# Refining a nanobody against a KARI Rossmann domain

The starting design is a 125-residue nanobody (VHH) modelled on a KARI N-terminal Rossmann domain-containing protein from Effusibacillus, of which the sequence shown may be just one domain.

Target: MGDFAELKGKTVALLGYDNIAIEQAKKLRELGIKVIIGVREGWNEEAAKQDGFQVFNLHEAVAQADIIQVW

Starting nanobody: EVQLVESGGGLVQPGGSLRLSCAASGFNFSIAVMAWFRQAPGKEREGVSGIIIPVGRTYYADSVKGRFTISSDNAKNTVYLQMNSLRPEDTAVYYCARATRIRRGGTVYLSGDYWGKGTLVTVSS

This is the structural model for those sequences.
Amino acid sequence: MGDFAELKGKTVALLGYDNIAIEQAKKLRELGIKVIIGVREGWNEEAAKQDGFQVFNLHEAVAQADIIQVW
Amino acid sequence: EVQLVESGGGLVQPGGSLRLSCAASGFNFSIAVMAWFRQAPGKEREGVSGIIIPVGRTYYADSVKGRFTISSDNAKNTVYLQMNSLRPEDTAVYYCARATRIRRGGTVYLSGDYWGKGTLVTVSS
Repeated sequence: MGDFAELKGKTVALLGYDNIAIEQAKKLRELGIKVIIGVREGWNEEAAKQDGFQVFNLHEAVAQADIIQVW
Repeated sequence: EVQLVESGGGLVQPGGSLRLSCAASGFNFSIAVMAWFRQAPGKEREGVSGIIIPVGRTYYADSVKGRFTISSDNAKNTVYLQMNSLRPEDTAVYYCARATRIRRGGTVYLSGDYWGKGTLVTVSS
């Protein structure tokens, strides 16, 4: 796992915000990596906002992200 | 447990068509990035096509653009690869994968993290 250098200056999008995504999002942020959360109508976005992440709809998140990961 | 089961491979003549299927389970398919990779004998595995399931955005290797089409049926947790105008160079084991989409310098790469066992496609006279 020596690849965090390739994430420097990059935006990572997580699609959805469940308990596993929360943990990974916070770890990436602590490493200085920009993380955004993609959601669609009806998905719970409030936990992500309460944790301080920017939330976008899925299409906006995909367009902005350098990396799209699923957890 | 993540499971990816490919089917639809076979022997076909040049210019022919095949449709591959990949049945997925053990993860939330509706938010996944799914991809097809292939590996010819003696060569490294290479990305063929990918799809960001929740938005329908697709990607193709230059060598297959215009000939192959990736699609999905979200109700069936299934990804398809329609392969048209097949060439002998398309002969390979085709793998379904759950992937990460990576954009670097305007170029899109796919990196697989879970793989099926593969389905053999042979294009020969």

Numbering runs sequentially along each chain, without an antibody scheme. All structures and changes in binding are computed, not measured.

CDR3 lies along target residues A63 to Q69, where the nanobody's R101 and R103 form backbone hydrogen bonds and T100 and I102 add packing. In CDR2, I52 and V55 meet the target helix bearing L58, H59 and V62. In CDR1, I31 rests on target W43.

## Round 1

I52→Q makes a CDR2 contact with target V62 polar. R101→S shortens a CDR3 residue that packs on target I68 and hydrogen-bonds to the A65 and I68 backbones. The pair ranks lower than the starting design. No reliable pose emerges, so neither substitution can be singled out.

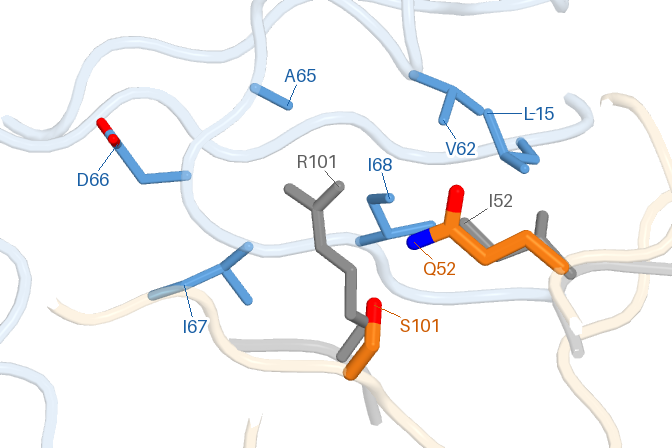
R101→S and I52→Q near target V62, A65 and I68, with old side chains gray, new ones orange and target residues blue. Only one of the repeated predictions is pictured each time, with dashes for its possible hydrogen bonds; the text follows the consensus of the predictions, so the two can differ.

## Round 2

I31→L reshapes the contact with target W43, while R101→Q removes a charge beside target A65 and I68. The ranking is essentially unchanged, and the starting design is kept.

L31 still meets W43. In a shifted pose, Q101 packs on target I67 and Q69 and hydrogen-bonds to Q69. The nanobody gains packing on target V62, I68 and V70, but R103 loses its bonds to target A63 and D66. These changes may cancel out.

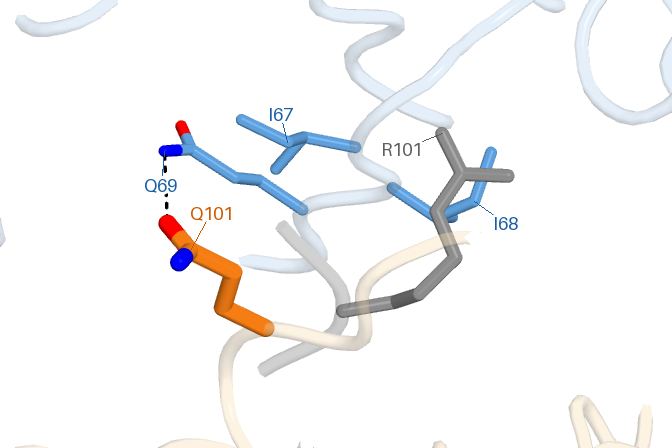
R101→Q beside target I67, I68 and Q69, with the old binder laid onto the new pose.

## Round 3

V33→I enlarges a CDR1 residue that only grazes target I68 and V70. N28→T in CDR1 and R57→T in CDR2 alter residues without lasting target contacts. The calculation disfavors the combination. Its placement is uncertain, and the old contacts do not explain why.

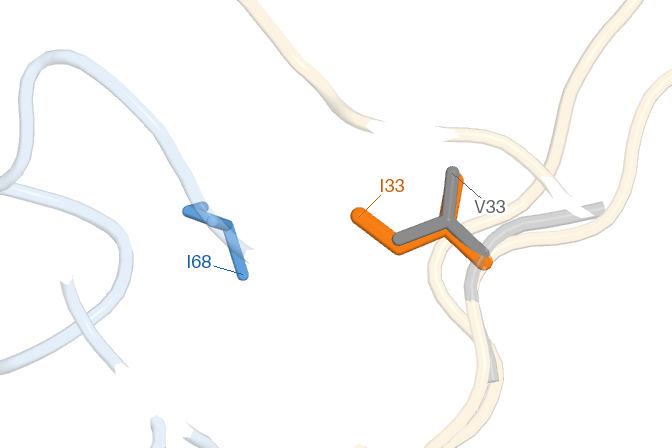
V33→I beside target I68.

## Round 4

I52→M changes the contact with target V62, R101→Y puts a ring beside target A65 and I68, and R104→V replaces a CDR3 residue that brushes target E6. Together they are predicted to impair binding. Without a dependable pose, their effects cannot be separated.

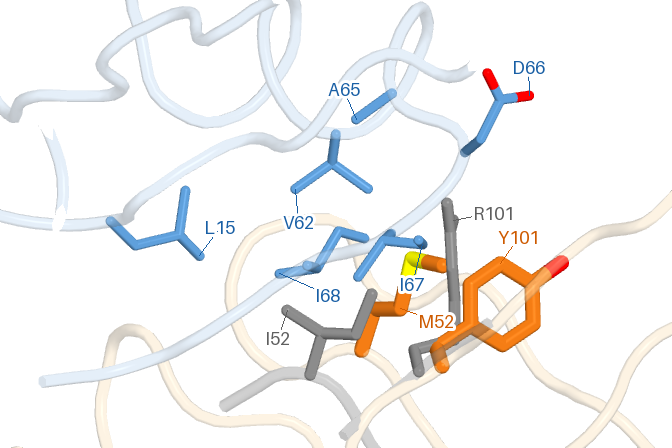
R101→Y and I52→M near target V62, A65 and I68.

## Round 5

P54→W adds bulk where CDR2 skims target L15 and L58, and R101→L removes arginine's polar end near target A65. This variant ranks lower and has no convincing pose. Tryptophan may be too large here, though it is not tested alone.

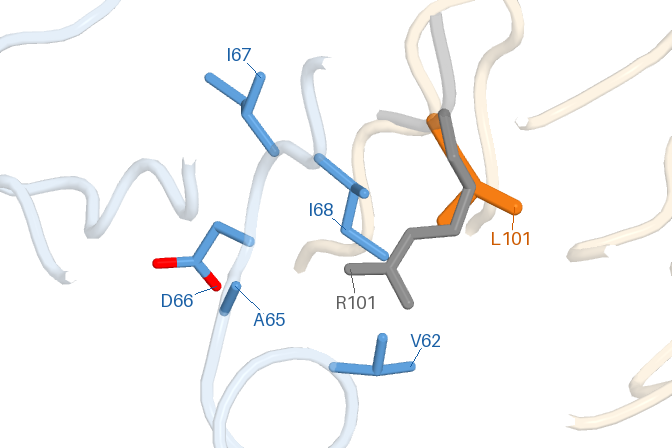
R101→L beside target A65, D66, I67 and I68.

## Round 6

I52→F enlarges the residue against target V62, while I102→V trims the CDR3 residue against target I67. The pair is expected to reduce affinity. No pose is well supported. Both positions stay hydrophobic, so shape may matter as well as polarity.

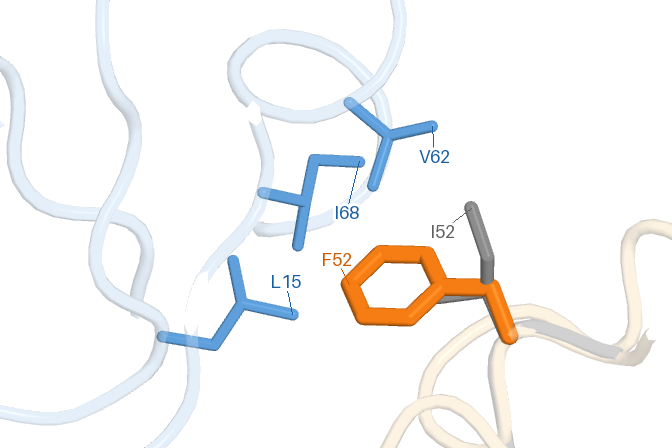
I52→F near target L15, V62 and I68, with the variant laid onto the earlier design's pose.

## Round 7

T100→I removes a CDR3 hydroxyl beside target Q69, R101→S shortens the residue on target I68, and R104→E reverses a charge near target E6. The set is disfavored by the calculation, which cannot place it reliably. Repulsion from E6 is one possible contributor.

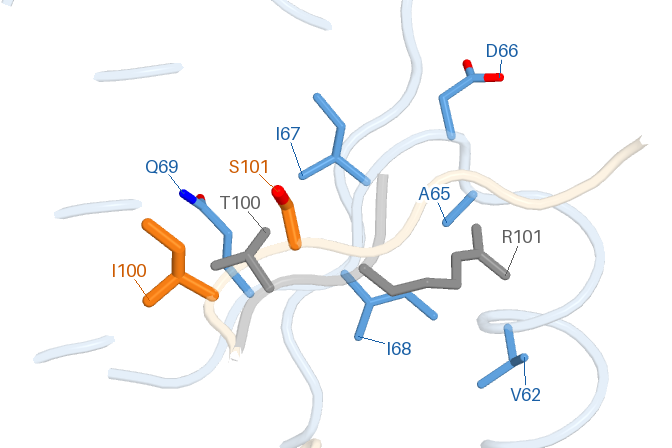
R101→S and T100→I along target A65 to Q69, with the variant laid onto the earlier design's pose.

## Round 8

V33→F introduces a ring at the light contact with target I68 and V70. R103→Y replaces a residue that hydrogen-bonds to the target backbone at A63, A65 and D66. The result ranks lower, with no trustworthy pose. Tyrosine may be unable to match arginine's bonding, or either ring may crowd the site.

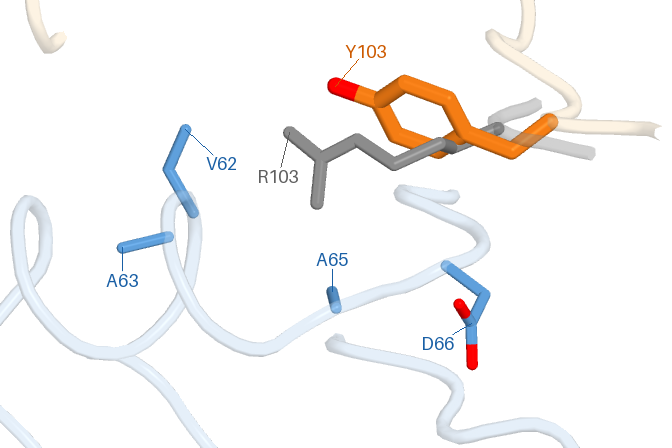
R103→Y near target A63, A65 and D66, with the variant laid onto the earlier design's pose.

## Round 9

I31→V shrinks the contact with target W43, T100→V makes the one with target Q69 nonpolar, and R101→S shortens the one with target I68. These substitutions are predicted to impair binding. The pose is unresolved, although reduced packing could contribute.

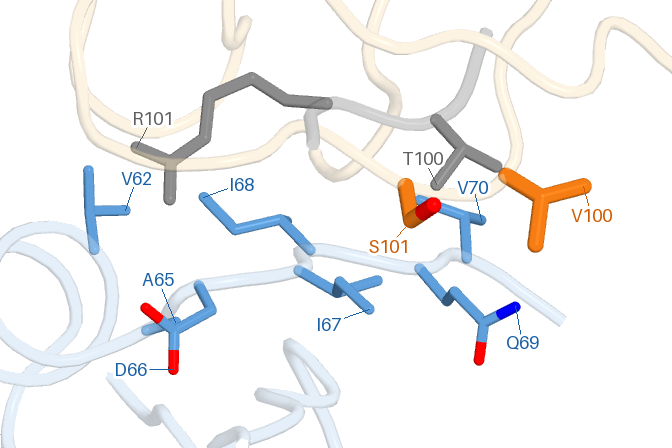
R101→S and T100→V along target A65 to V70, with the variant laid onto the earlier design's pose.

## Round 10

R101→M and R103→F replace both arginines that bond to the target backbone between A63 and I68. The variant ranks lower, leaving the starting design in place. It has no settled pose, perhaps because neither new side chain can donate hydrogen bonds to exposed carbonyls.

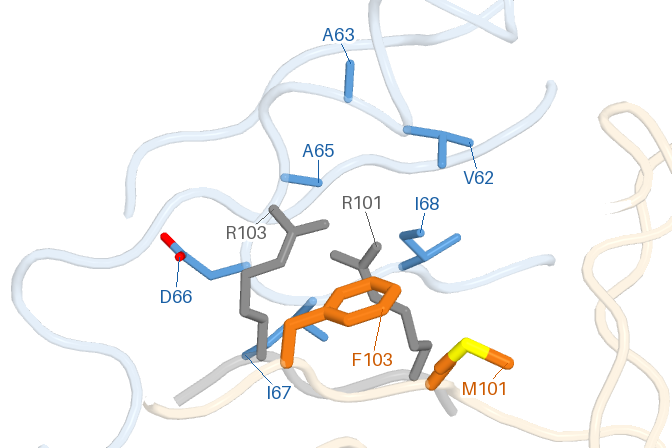
R103→F and R101→M near target A63, A65, D66 and I68.

## Round 11

V33→I extends the residue grazing target I68 and V70, T100→N places an amide beside target Q69, and R101→S shortens the residue on target I68. The combination is predicted to improve binding and becomes the best design so far.

The pose shifts. I33 packs on target I68, Q69 and V70. N100 bonds to the backbone of target V70 through both its main chain and its side chain, and packs on target W71, while S101 makes little contact. Elsewhere, S30 reaches target R40, I52 meets target I68 and R57 meets target V62, although R103 loses its bonds to target A63 and D66.

V33→I and R101→S both appeared in lower-ranked variants, so their value seems to depend on context. Asparagine's grip on the strand is a plausible source of the gain, but is not isolated.

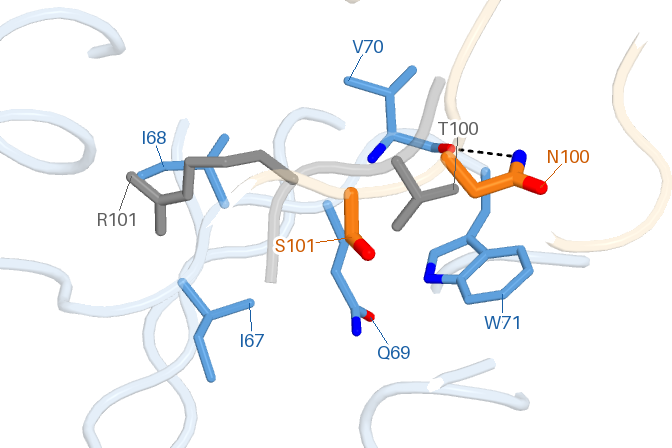
R101→S and T100→N beside target I68 to W71, with the old binder laid onto the new pose.

## Round 12

In CDR3, S101→G removes a side chain skimming target I67 to Q69, Y109→F drops the hydroxyl from a residue hydrogen-bonded to target E6, and S111→R enlarges one brushing target M1. The variant ranks far below the round 11 design and lacks a credible pose. Glycine may loosen the loop, or arginine may crowd it.

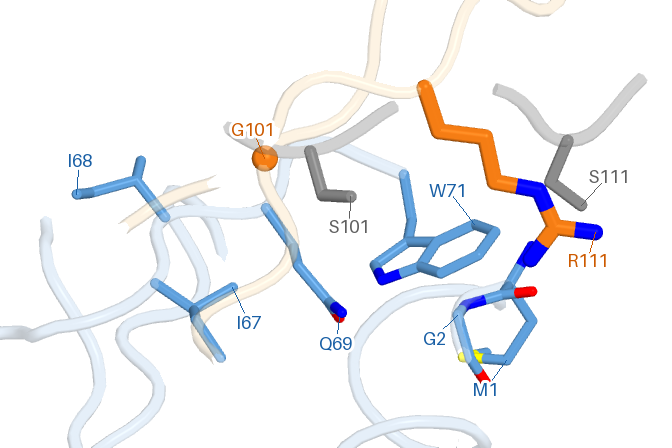
S101→G and S111→R near target M1, G2 and I67 to Q69, with the variant laid onto the earlier design's pose.

## Round 13

P54→A replaces a proline now packed on target L58, and Y109→P removes the tyrosine bonded to target E6. The pair is expected to enhance affinity greatly, and both are carried forward.

A54 keeps the L58 contact, while P109 has no persistent partner. I31 gains packing on target L58 and V70, and S30 gains a hydrogen bond to target R40. Some packing by I33, V55 and R57 is lost. The E6 bond appears dispensable, and moving a proline from one loop to another may let both settle better.

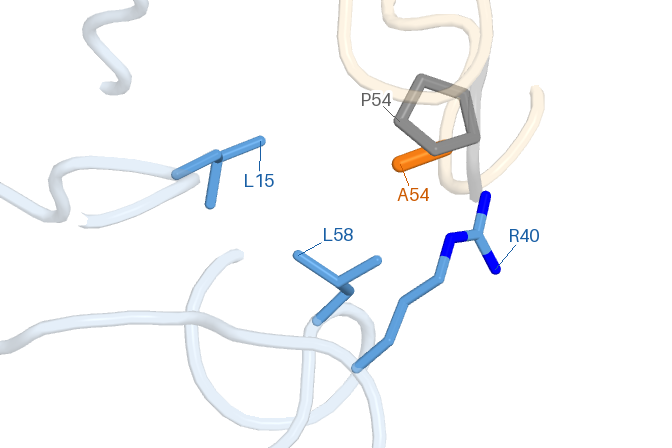
P54→A near target L15, R40 and L58.

## Round 14

N28→Y enlarges a residue with no stable contact, while R103→S replaces one that now forms a salt bridge with target E6. The calculation disfavors the pair relative to round 13.

Y28 packs on target W43, but S103 only brushes target D66 and I67, and R104 loses its packing on target V62. The new aromatic contact apparently cannot offset the losses in CDR3.

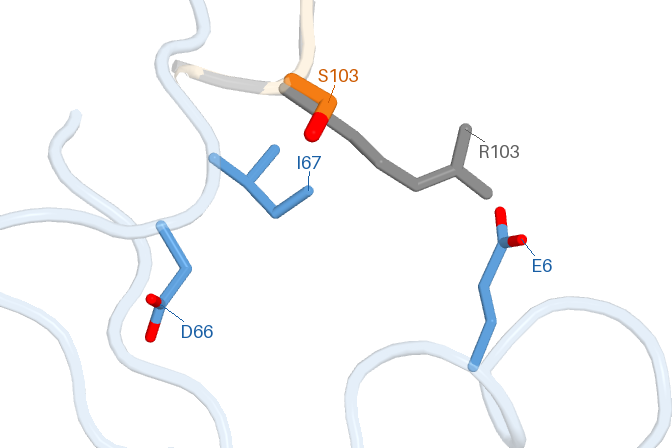
R103→S near target E6, D66 and I67.

## Round 15

I33→V, A54→P and N100→T restore starting residues at the contacts with target I68 and V70, L58, and V70 and W71, respectively. The reversal is predicted to impair binding severely, and no firm pose remains. This supports the three replaced residues as a group, without showing which matters most.

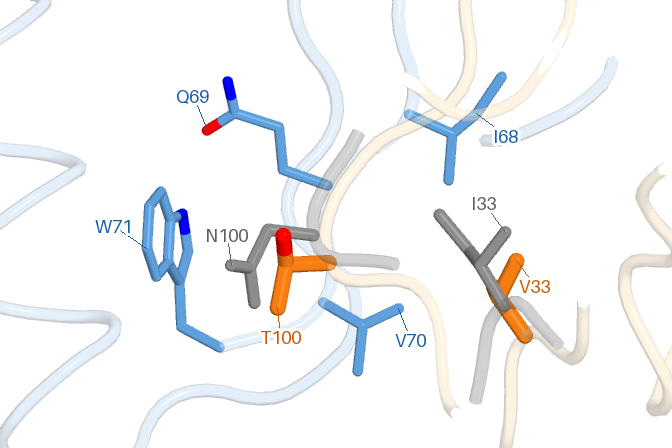
N100→T and I33→V near target I68 to W71.

## Round 16

N28→T alters a residue still without a steady partner, and S30→E adds negative charge where CDR1 hydrogen-bonds to target R40. The pair ranks higher than round 13 and becomes the best design so far.

E30 packs on R40 and forms a salt bridge with it, while T28 just grazes target W43. Charge pairing is the likelier explanation, though the substitutions are not tested separately.

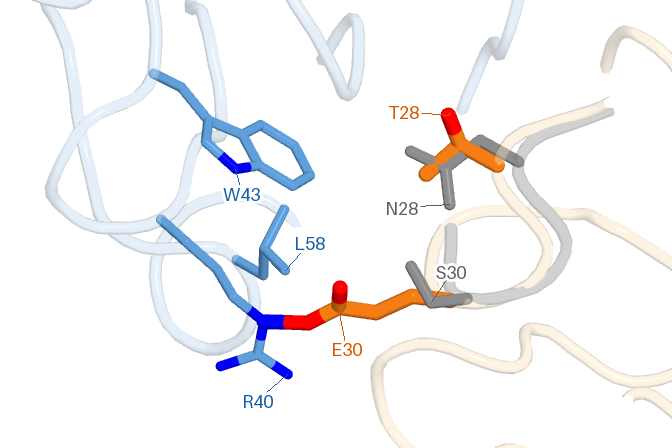
S30→E and N28→T near target R40, W43 and L58.

## Round 17

E30→T removes the acid paired with target R40, and N100→E puts an acid at the contact with target V70 and W71. Together they are expected to reduce affinity sharply.

T30 hydrogen-bonds to R40 but cannot form the salt bridge. E100 keeps the main-chain bond to V70, yet loses the side-chain bond and the W71 packing, probably because a carboxylate lacks asparagine's hydrogen-bond donor. R104 trades its contacts with target V62 for a salt bridge to target D66, S101 gains packing on target Q69, and I102 loses packing on target I68.

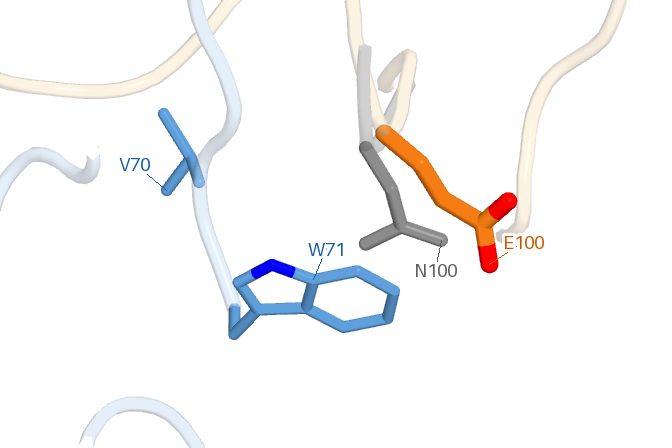
N100→E beside target V70 and W71.

## The final design

The round 16 design is the best overall, ranking far above the start with a confidently predicted interface. It carries N28→T, S30→E, V33→I, P54→A, T100→N, R101→S and Y109→P.

Final nanobody: EVQLVESGGGLVQPGGSLRLSCAASGFTFEIAIMAWFRQAPGKEREGVSGIIIAVGRTYYADSVKGRFTISSDNAKNTVYLQMNSLRPEDTAVYYCARANSIRRGGTVPLSGDYWGKGTLVTVSS

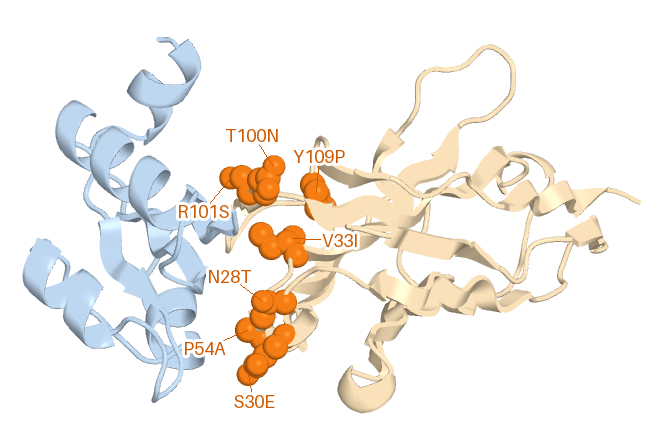
The final complex, with the target pale blue, the binder pale orange and the side chains that differ from the start as orange spheres.

## What this target wants

The predictions favor a CDR3 that pairs with the target backbone: N100 with V70, I102 with I68, and R104 with D66. Position 100 suits an amide that adds its own hydrogen bond, and arginine at 104 also reaches the backbone of target V62 and A65. Position 101 can be small. Variants replacing R103 all rank lower, although its final position near the like-charged target K10 leaves its role unclear.

Around this pairing, the calculation favors aliphatic side chains. I31 covers target L15, W43, L58 and V70, while I33 and I52 meet target I68. A small residue at 54 fits against target L58, and V55 meets target H59 and V62. An acid at 30 complements target R40, and proline at 109 is favored alongside A54 despite lacking a steady contact.

The predictions argue against aromatic rings at nanobody positions 33, 52, 54, 101 and 103, and against an acid or a purely hydrophobic residue at 100. Each was tried only alongside other substitutions, so these cautions remain tentative.